The surface this nanobody covered was the end of an arginine- and alanine-rich helix, along with the loop that follows it, on a luciferase-like monooxygenase family protein from Mycobacterium kansasii. All structures were models, and each effect on binding came from a calculation rather than an experiment.

Target: MPSPRPPVLLGVNSVALASLAGARCDGVNVRLDHPRIGQFFDAARRARAASANAGVPFDISATTPMSEAALDPDGPAQRRLAELGGHRLILVS

Starting nanobody: QVKLEESGGGLVQAGRSLRLSCAASEHLSSLWSMGWFRQAPGKERESVAVIFISDGSTSYADSVKGRFTISRDNAKKTLYLQMNSLKPEDTAVYYCAAQTSPNPYIASWGQGTQVTVSS

A model of the two together, with the target as the first chain:
């Protein structure tokens, strides 16, 4: 078997891109404050389940600006990510 | 872990129809998704048809749209694939799959049933 390739994560701002990420990539990323983030995560999960990659692990992450609240591991950003079923919060400057 | 058992495969002439069944060990309403996948020799497994339980929405591979229909009978805990206008390129082992949850991601697979379409 070939060695695993580095994971490919796709940042998305549409249902079409979220679906592409689920079907073809190793993860999806959406800004945490996007009003449709739940829809995008759902689209990615559904596309994954309906693709050749069904059952293959998939990373669901969100991006948010660095702040004291976002750095708090028990803070509202982490709780919102968990509510959305996400795996990782990415902090940006 | 949901257990899945496919049936209904066989040898069939091109242009004819076949219906596959997948018996599940639990009520279908407890699942997040169910679907049919297929793998021909020397090819990667591909998605054929998937149904999402909460809203009944479906997804089909382009190559089967208009010819194949996924359906279910909740009382019998059974998923079906109606395959019409069969072509030799539909020849494959067909697998039933189910997910109990979207997160964490868990898929269960049946053992597969062979469909062979002759010209």
């Amino acid at each position: 078997m070939p060695s695993p390739r580095p994971p490919v994560l796709l940042g998305v701002n549409s249902v079409a891109l979220a679906s592409l990420a689920g079907a073809r990539c190793d993860g999806v990323n959406v800004r945490l404050d996007h009003p449709r983030i739940g829809q995008f995560f759902d689209a990615a999960r559904r596309a994954r389940a309906a693709s050749a990659n069904a059952g293959v692990p998939f990373d669901i992450s969100a991006t948010t600006p660095m702040s004291e609240a976002a750095l708090d591991p028990d803070g509202p950003a982490q709780r919102r990510l968990a509510e959305l079923g996400g795996h990782r919060l990415i902090l940006v400057s | 872990q949901v257990k899945l058992e496919e049936s209904g495969g066989g040898l069939v002439q091109a242009g004819r129809s076949l219906r596959l069944s997948c018996a599940a060990s639990e009520h279908l309403s407890s699942l997040w998704s169910m679907g049919w996948f297929r793998q021909a020799p020397g090819k990667e497994r591909e998605s054929v048809a998937v149904i999402f339980i909460s809203d009944g929405s479906t997804s089909y591979a382009d190559s089967v749209k208009g010819r194949f229909t996924i359906s279910r009978d909740n009382a019998k805990k059974t998923l079906y694939l109606q395959m019409n206008s069969l072509k030799p390129e539909d020849t494959a082992v067909y697998y039933c799959a189910a997910q109990t949850s979207p997160n964490p991601y868990i898929a269960s697979w049946g053992q597969g049933t062979q469909v062979t379409v002759s010209s």

Numbering runs sequentially along each chain, with no antibody scheme. Swaps were always in the nanobody, and each round was compared with the parent sequence, meaning the best design so far.

## Round 1

S33T, V50Y and F52Q changed CDR1 and CDR2. S33 had grazed target A49, V50 rested on target A50, and F52 lay against target R46 and A49. Predicted affinity decreased sharply, and no reliable pose emerged. Glutamine may have been a poor substitute for a flat ring against the helix.

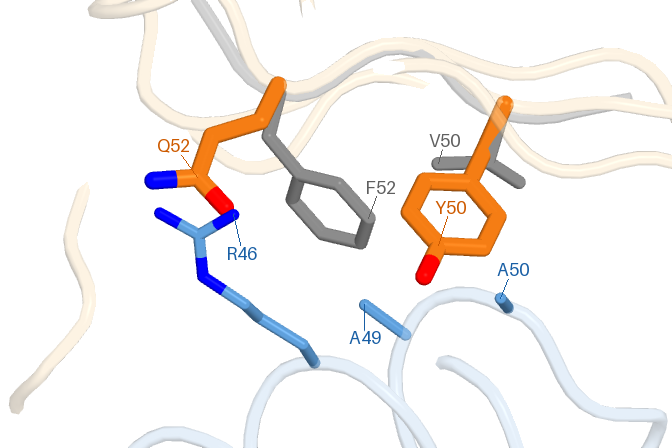
V50Y and F52Q overlaid on the parent's pose near target R46, A49 and A50, with old side chains gray, new ones orange and target residues blue. The close-ups each come from a single predicted structure, whose polar contacts are dashed; the text goes by what most predictions agree on, which may be fewer bonds.

## Round 2

S33A came with Q99E and Y105F in CDR3. S33 and Q99 had brushed target A49, while Y105 leaned on target R48. The set was predicted to destabilize the complex greatly. A33 made no lasting contact, E99 skimmed target A49, A54 and G55, and F105 shifted to target P57, F58, I60 and H87. Burying charge near alanines might have cost more than the new packing returned.

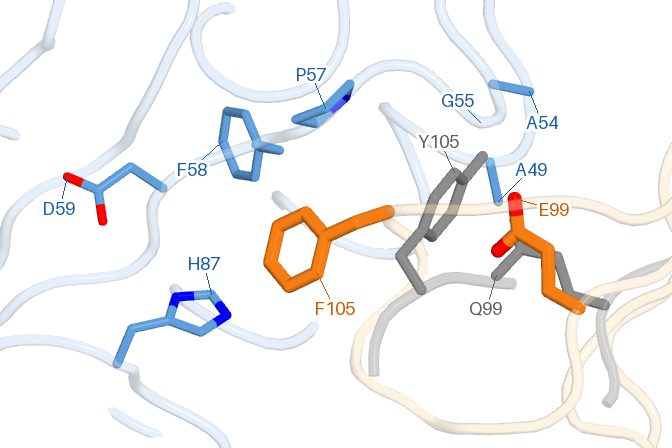
Y105F and Q99E beside target A49, A54, P57, F58 and H87.

## Round 3

S57N replaced a CDR2 hydrogen bond donor and acceptor bonded to target R46, while Q99N and Y105R changed the residues at target A49 and R48. Predicted affinity decreased. N57 only grazed R46, N99 still brushed A49, and R105 packed and hydrogen-bonded against target H87. Losing the serine's bond plausibly contributed.

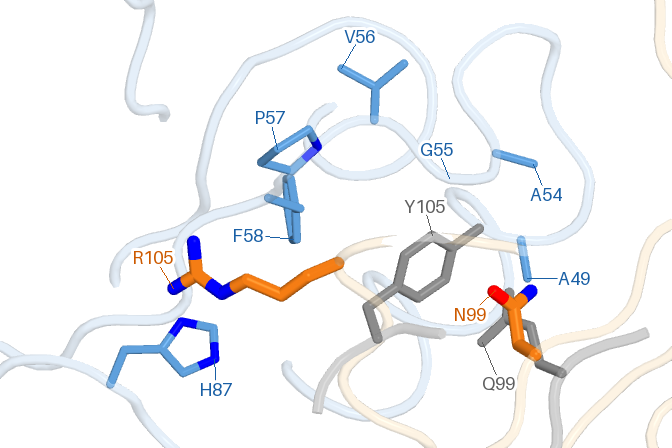
Y105R and Q99N near target A49, P57 and H87.

## Round 4

D55G, Q99E and A107I were next. CDR2's D55 had formed a salt bridge with target R46, while Q99 and A107 lightly touched target A49 and G55, respectively. A large predicted destabilization followed, with no dependable pose. Glycine offered the arginine no countercharge, a likely part of the loss.

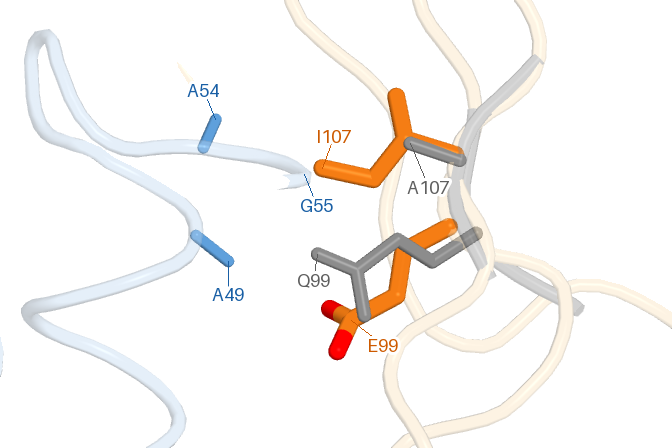
Q99E and A107I overlaid on the parent's pose near target A49, A54 and G55.

## Round 5

W32Y, Q99P and P102K spanned CDR1 and CDR3. W32 had covered target R45, R46 and A49, with Q99 just reaching A49 and P102 just reaching R45. Predicted affinity fell steeply, and the binder's placement became uncertain. Tyrosine's smaller ring may have covered less of the helix, and lysine brought positive charge toward an arginine.

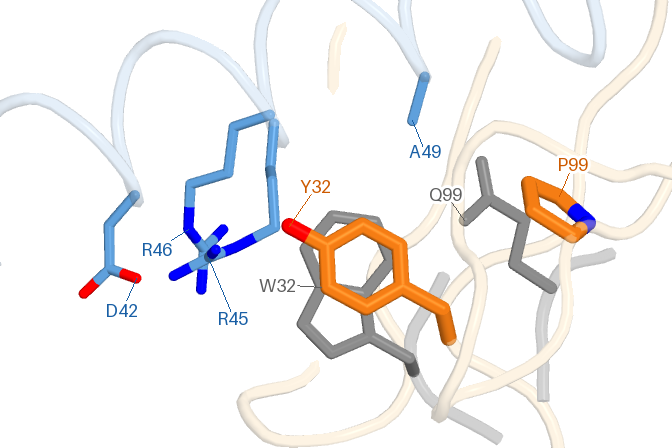
W32Y and Q99P near target D42, R45, R46 and A49.

## Round 6

F52Y, S57E and Y105P altered the ring on target R46 and A49, the hydrogen bond to R46, and the ring on target R48. These swaps were predicted to destabilize the complex severely. The model settled on no pose, so it could not show whether glutamate reached R46.

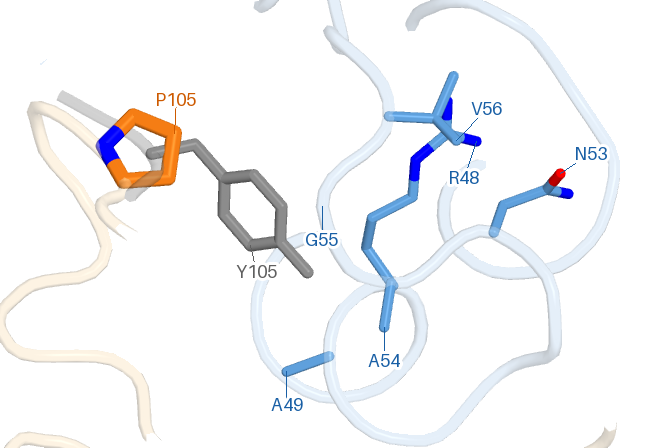
Y105P overlaid on the parent's pose near target R48, A54 and G55.

## Round 7

S33N, P102K and N103R arrived together. S33 and P102 had skimmed target A49 and R45, and CDR3's N103 hydrogen-bonded to target H87 and the backbone of target G85. The result was a decrease in predicted affinity. N33 still grazed A49, K102 had no stable partner, and R103 merely brushed H87. Added positive charge probably suited this arginine-rich surface poorly.

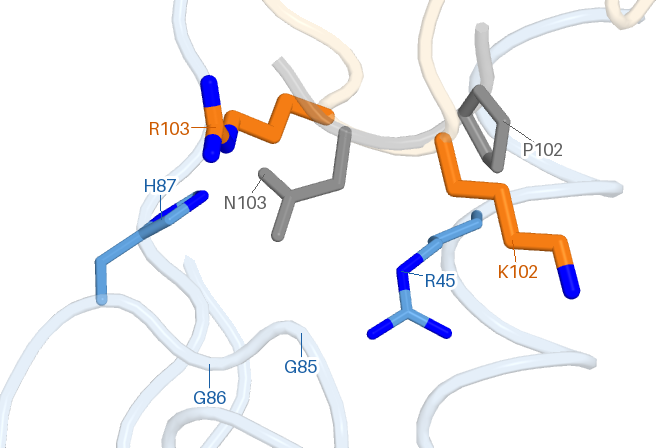
N103R and P102K near target R45, G85 and H87.

## Round 8

F52V and Y105D replaced the rings on target R46 and A49 and on target R48, while A107P changed a light contact with target G55. Predicted affinity dropped dramatically, and no trustworthy pose remained. Valine kept position 52 nonpolar but may have been too short to span the helix.

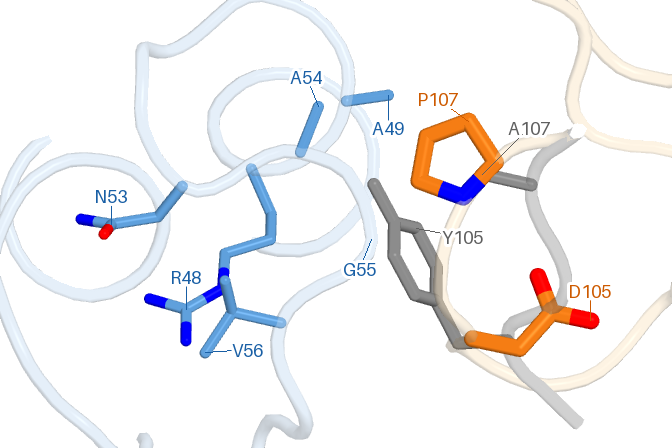
Y105D and A107P overlaid on the parent's pose near target R48, A54 and G55.

## Round 9

D55N, N103M and Y105H changed the residues bridging to target R46, bonding to target G85 and H87, and resting on target R48. The complex was predicted to be far less stable, and its geometry was unresolved. Asparagine resembles aspartate without the charge, hinting that shape alone was insufficient at 55.

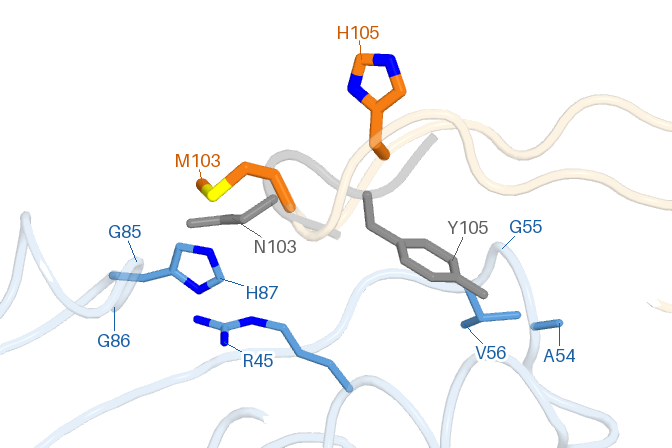
Y105H and N103M overlaid on the parent's pose near target R45, G55, G85 and H87.

## Round 10

F52Q and D55T both changed partners of target R46, and Y105D replaced the tyrosine against target R48. Predicted affinity decreased greatly, with no convincing pose. Stripping both ring and acid from R46 was a plausible cause.

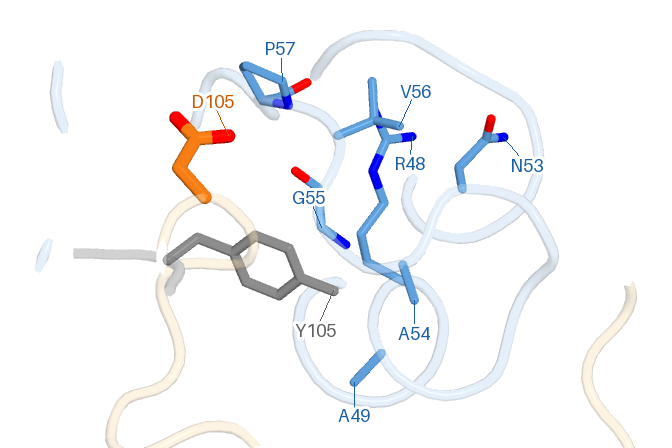
Y105D overlaid on the parent's pose near target R48, G55 and P57.

## Round 11

W32N, S33Y and F52Y all changed neighbors of target A49; W32 and F52 had also lain against target R46. The trio was predicted to destabilize the complex heavily, and the binder could not be placed reliably. Asparagine probably could not replace tryptophan's broad face, and the tyrosines may have crowded the helix.

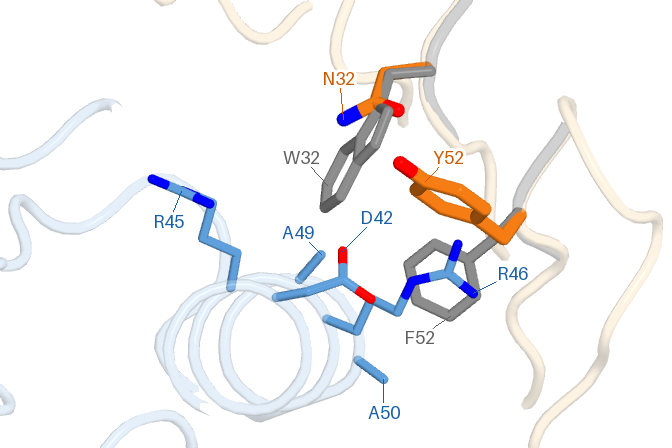
F52Y and W32N overlaid on the parent's pose near target R45, R46 and A49.

## Round 12

P102N, N103D and Y105M all lay in CDR3. P102 had grazed target R45, N103 bonded to target G85 and H87, and Y105 rested on target R48. Predicted affinity increased, and this variant became the parent sequence.

N102 packed against R45 and made a backbone hydrogen bond to it, while D103 only brushed H87 and M105 skimmed target G55. Replacing proline may have freed the loop to settle against R45, and the added negative charge may have helped. No swap was isolated, but the old contacts at 103 and 105 were evidently dispensable.

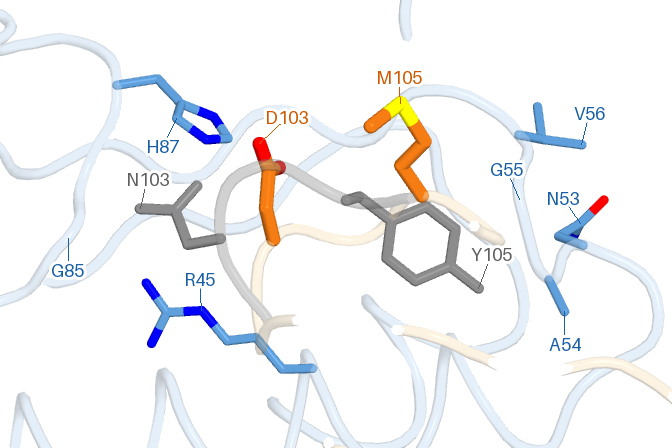
Y105M and N103D near target R45, G55, G85 and H87.

## Round 13

S54D and S59N changed CDR2 serines that lightly touched target R46 and A50, respectively. I106T changed a CDR3 residue with no regular target contact. Together they were predicted to stabilize the complex, and all were carried into the new parent sequence.

D54 formed a salt bridge with R46, N59 packed against A50, and T106 stayed clear of the target. The binder's unchanged P104 also came to rest on target G55. Better charge pairing and closer packing could both explain the gain.

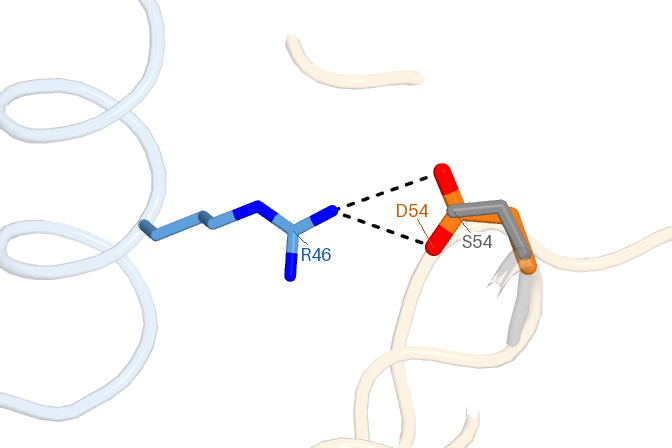
S54D beside target R46.

## Round 14

S33G, V50F and D55E changed the light touch on target A49, the packing against target A50 and a salt bridge to target R46. Predicted affinity was essentially unchanged, and the parent sequence stayed.

G33 lost contact, F50 covered A49 and A50, and E55 kept the bridge while packing against R46. However, the binder's W32 left target R45, F52 left A49, and S57 lost its bond to R46. The larger side chains apparently displaced about as much as they added.

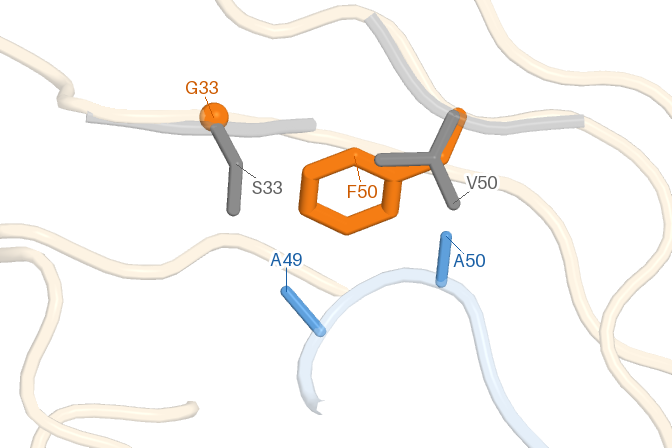
V50F and S33G beside target A49 and A50.

## Round 15

F52Y, S57P and P104N changed the ring on target R46 and A49, the hydrogen bond to R46, and the proline on target G55. Predicted affinity plunged, leaving no credible pose. Proline could not supply serine's hydrogen bond and may have distorted CDR2.

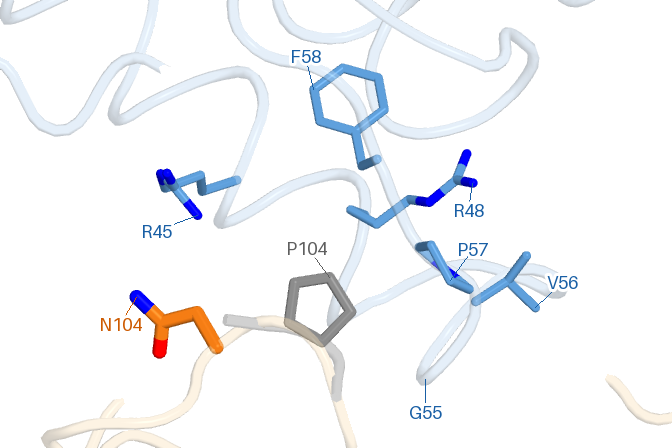
P104N overlaid on the parent's pose near target R48, G55 and P57.

## Round 16

S33F and V50I enlarged the residues at target A49 and A50, and D55S replaced an acid paired with target R46. A major destabilization was predicted, and the pose was uncertain. Crowding or lost charge could have been responsible, even with the binder's D54 still present.

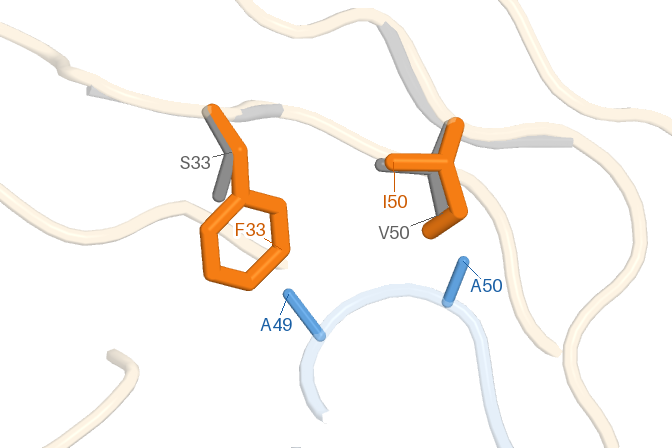
V50I and S33F overlaid on the parent's pose near target A49 and A50.

## Round 17

S33D, S57A and N102D changed the residues grazing target A49, bonding to target R46 and packing against target R45. Predicted affinity decreased markedly, and no pose could be trusted. An acid facing alanine or the missing serine hydroxyl may have been costly; extra negative charge was not automatically useful.

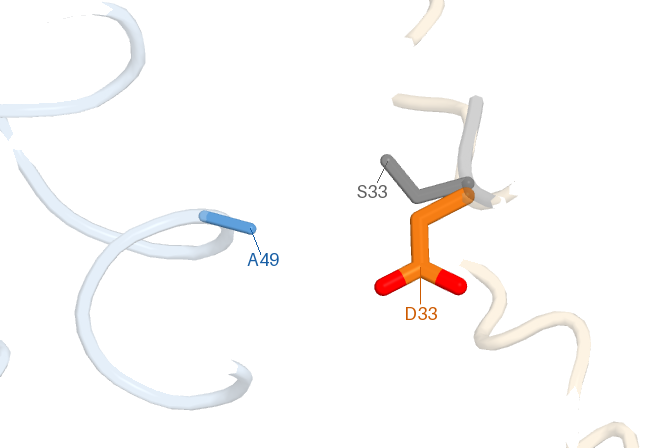
S33D overlaid on the parent's pose near target A49.

## The final design

The round 13 design was best overall, carrying S54D, S59N, P102N, N103D, Y105M and I106T. Its interface was confidently modelled, and its predicted affinity was far above the start's.

Final nanobody: QVKLEESGGGLVQAGRSLRLSCAASEHLSSLWSMGWFRQAPGKERESVAVIFIDDGSTNYADSVKGRFTISRDNAKKTLYLQMNSLKPEDTAVYYCAAQTSNDPMTASWGQGTQVTVSS

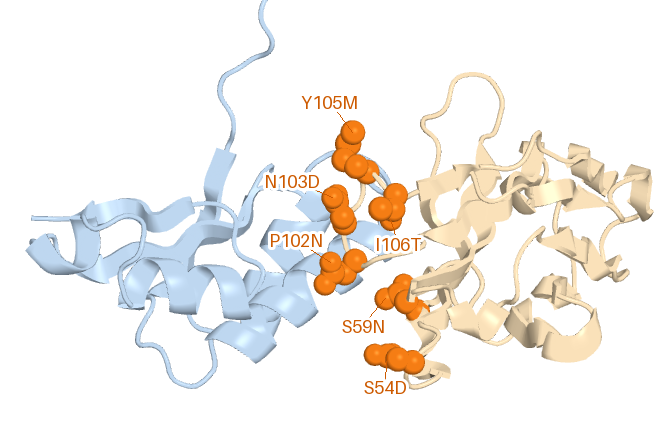
The final complex, with the target pale blue, the binder pale orange and side chains that differ from the start as orange spheres.

## What the target wanted

The predictions favored surrounding target R46 with acids at binder positions 54 and 55, a hydrogen-bonding serine at 57, and the rings of W32 and F52, which also covered target A49. Glutamate was tolerated at 55, whereas every variant with a neutral residue there, or a swap at 32 or 52, lost a reliable pose. Those swaps always came with others, so individual blame remains an inference.

Compact side chains sufficed over target A50, where the binder's V50 and N59 packed and framework S47 hydrogen-bonded to the backbone. Target R45 was met by W32 and N102. The target loop took nonpolar partners: framework F37 and W109 on A54, P104 on G55, and M105 on P57.

The predictions argued against adding positive charge to CDR3, placing bulk or acids at binder position 33, and changing Q99 or S57. They favored keeping the aromatic cover on the helix and putting negative charge where it could reach target R46.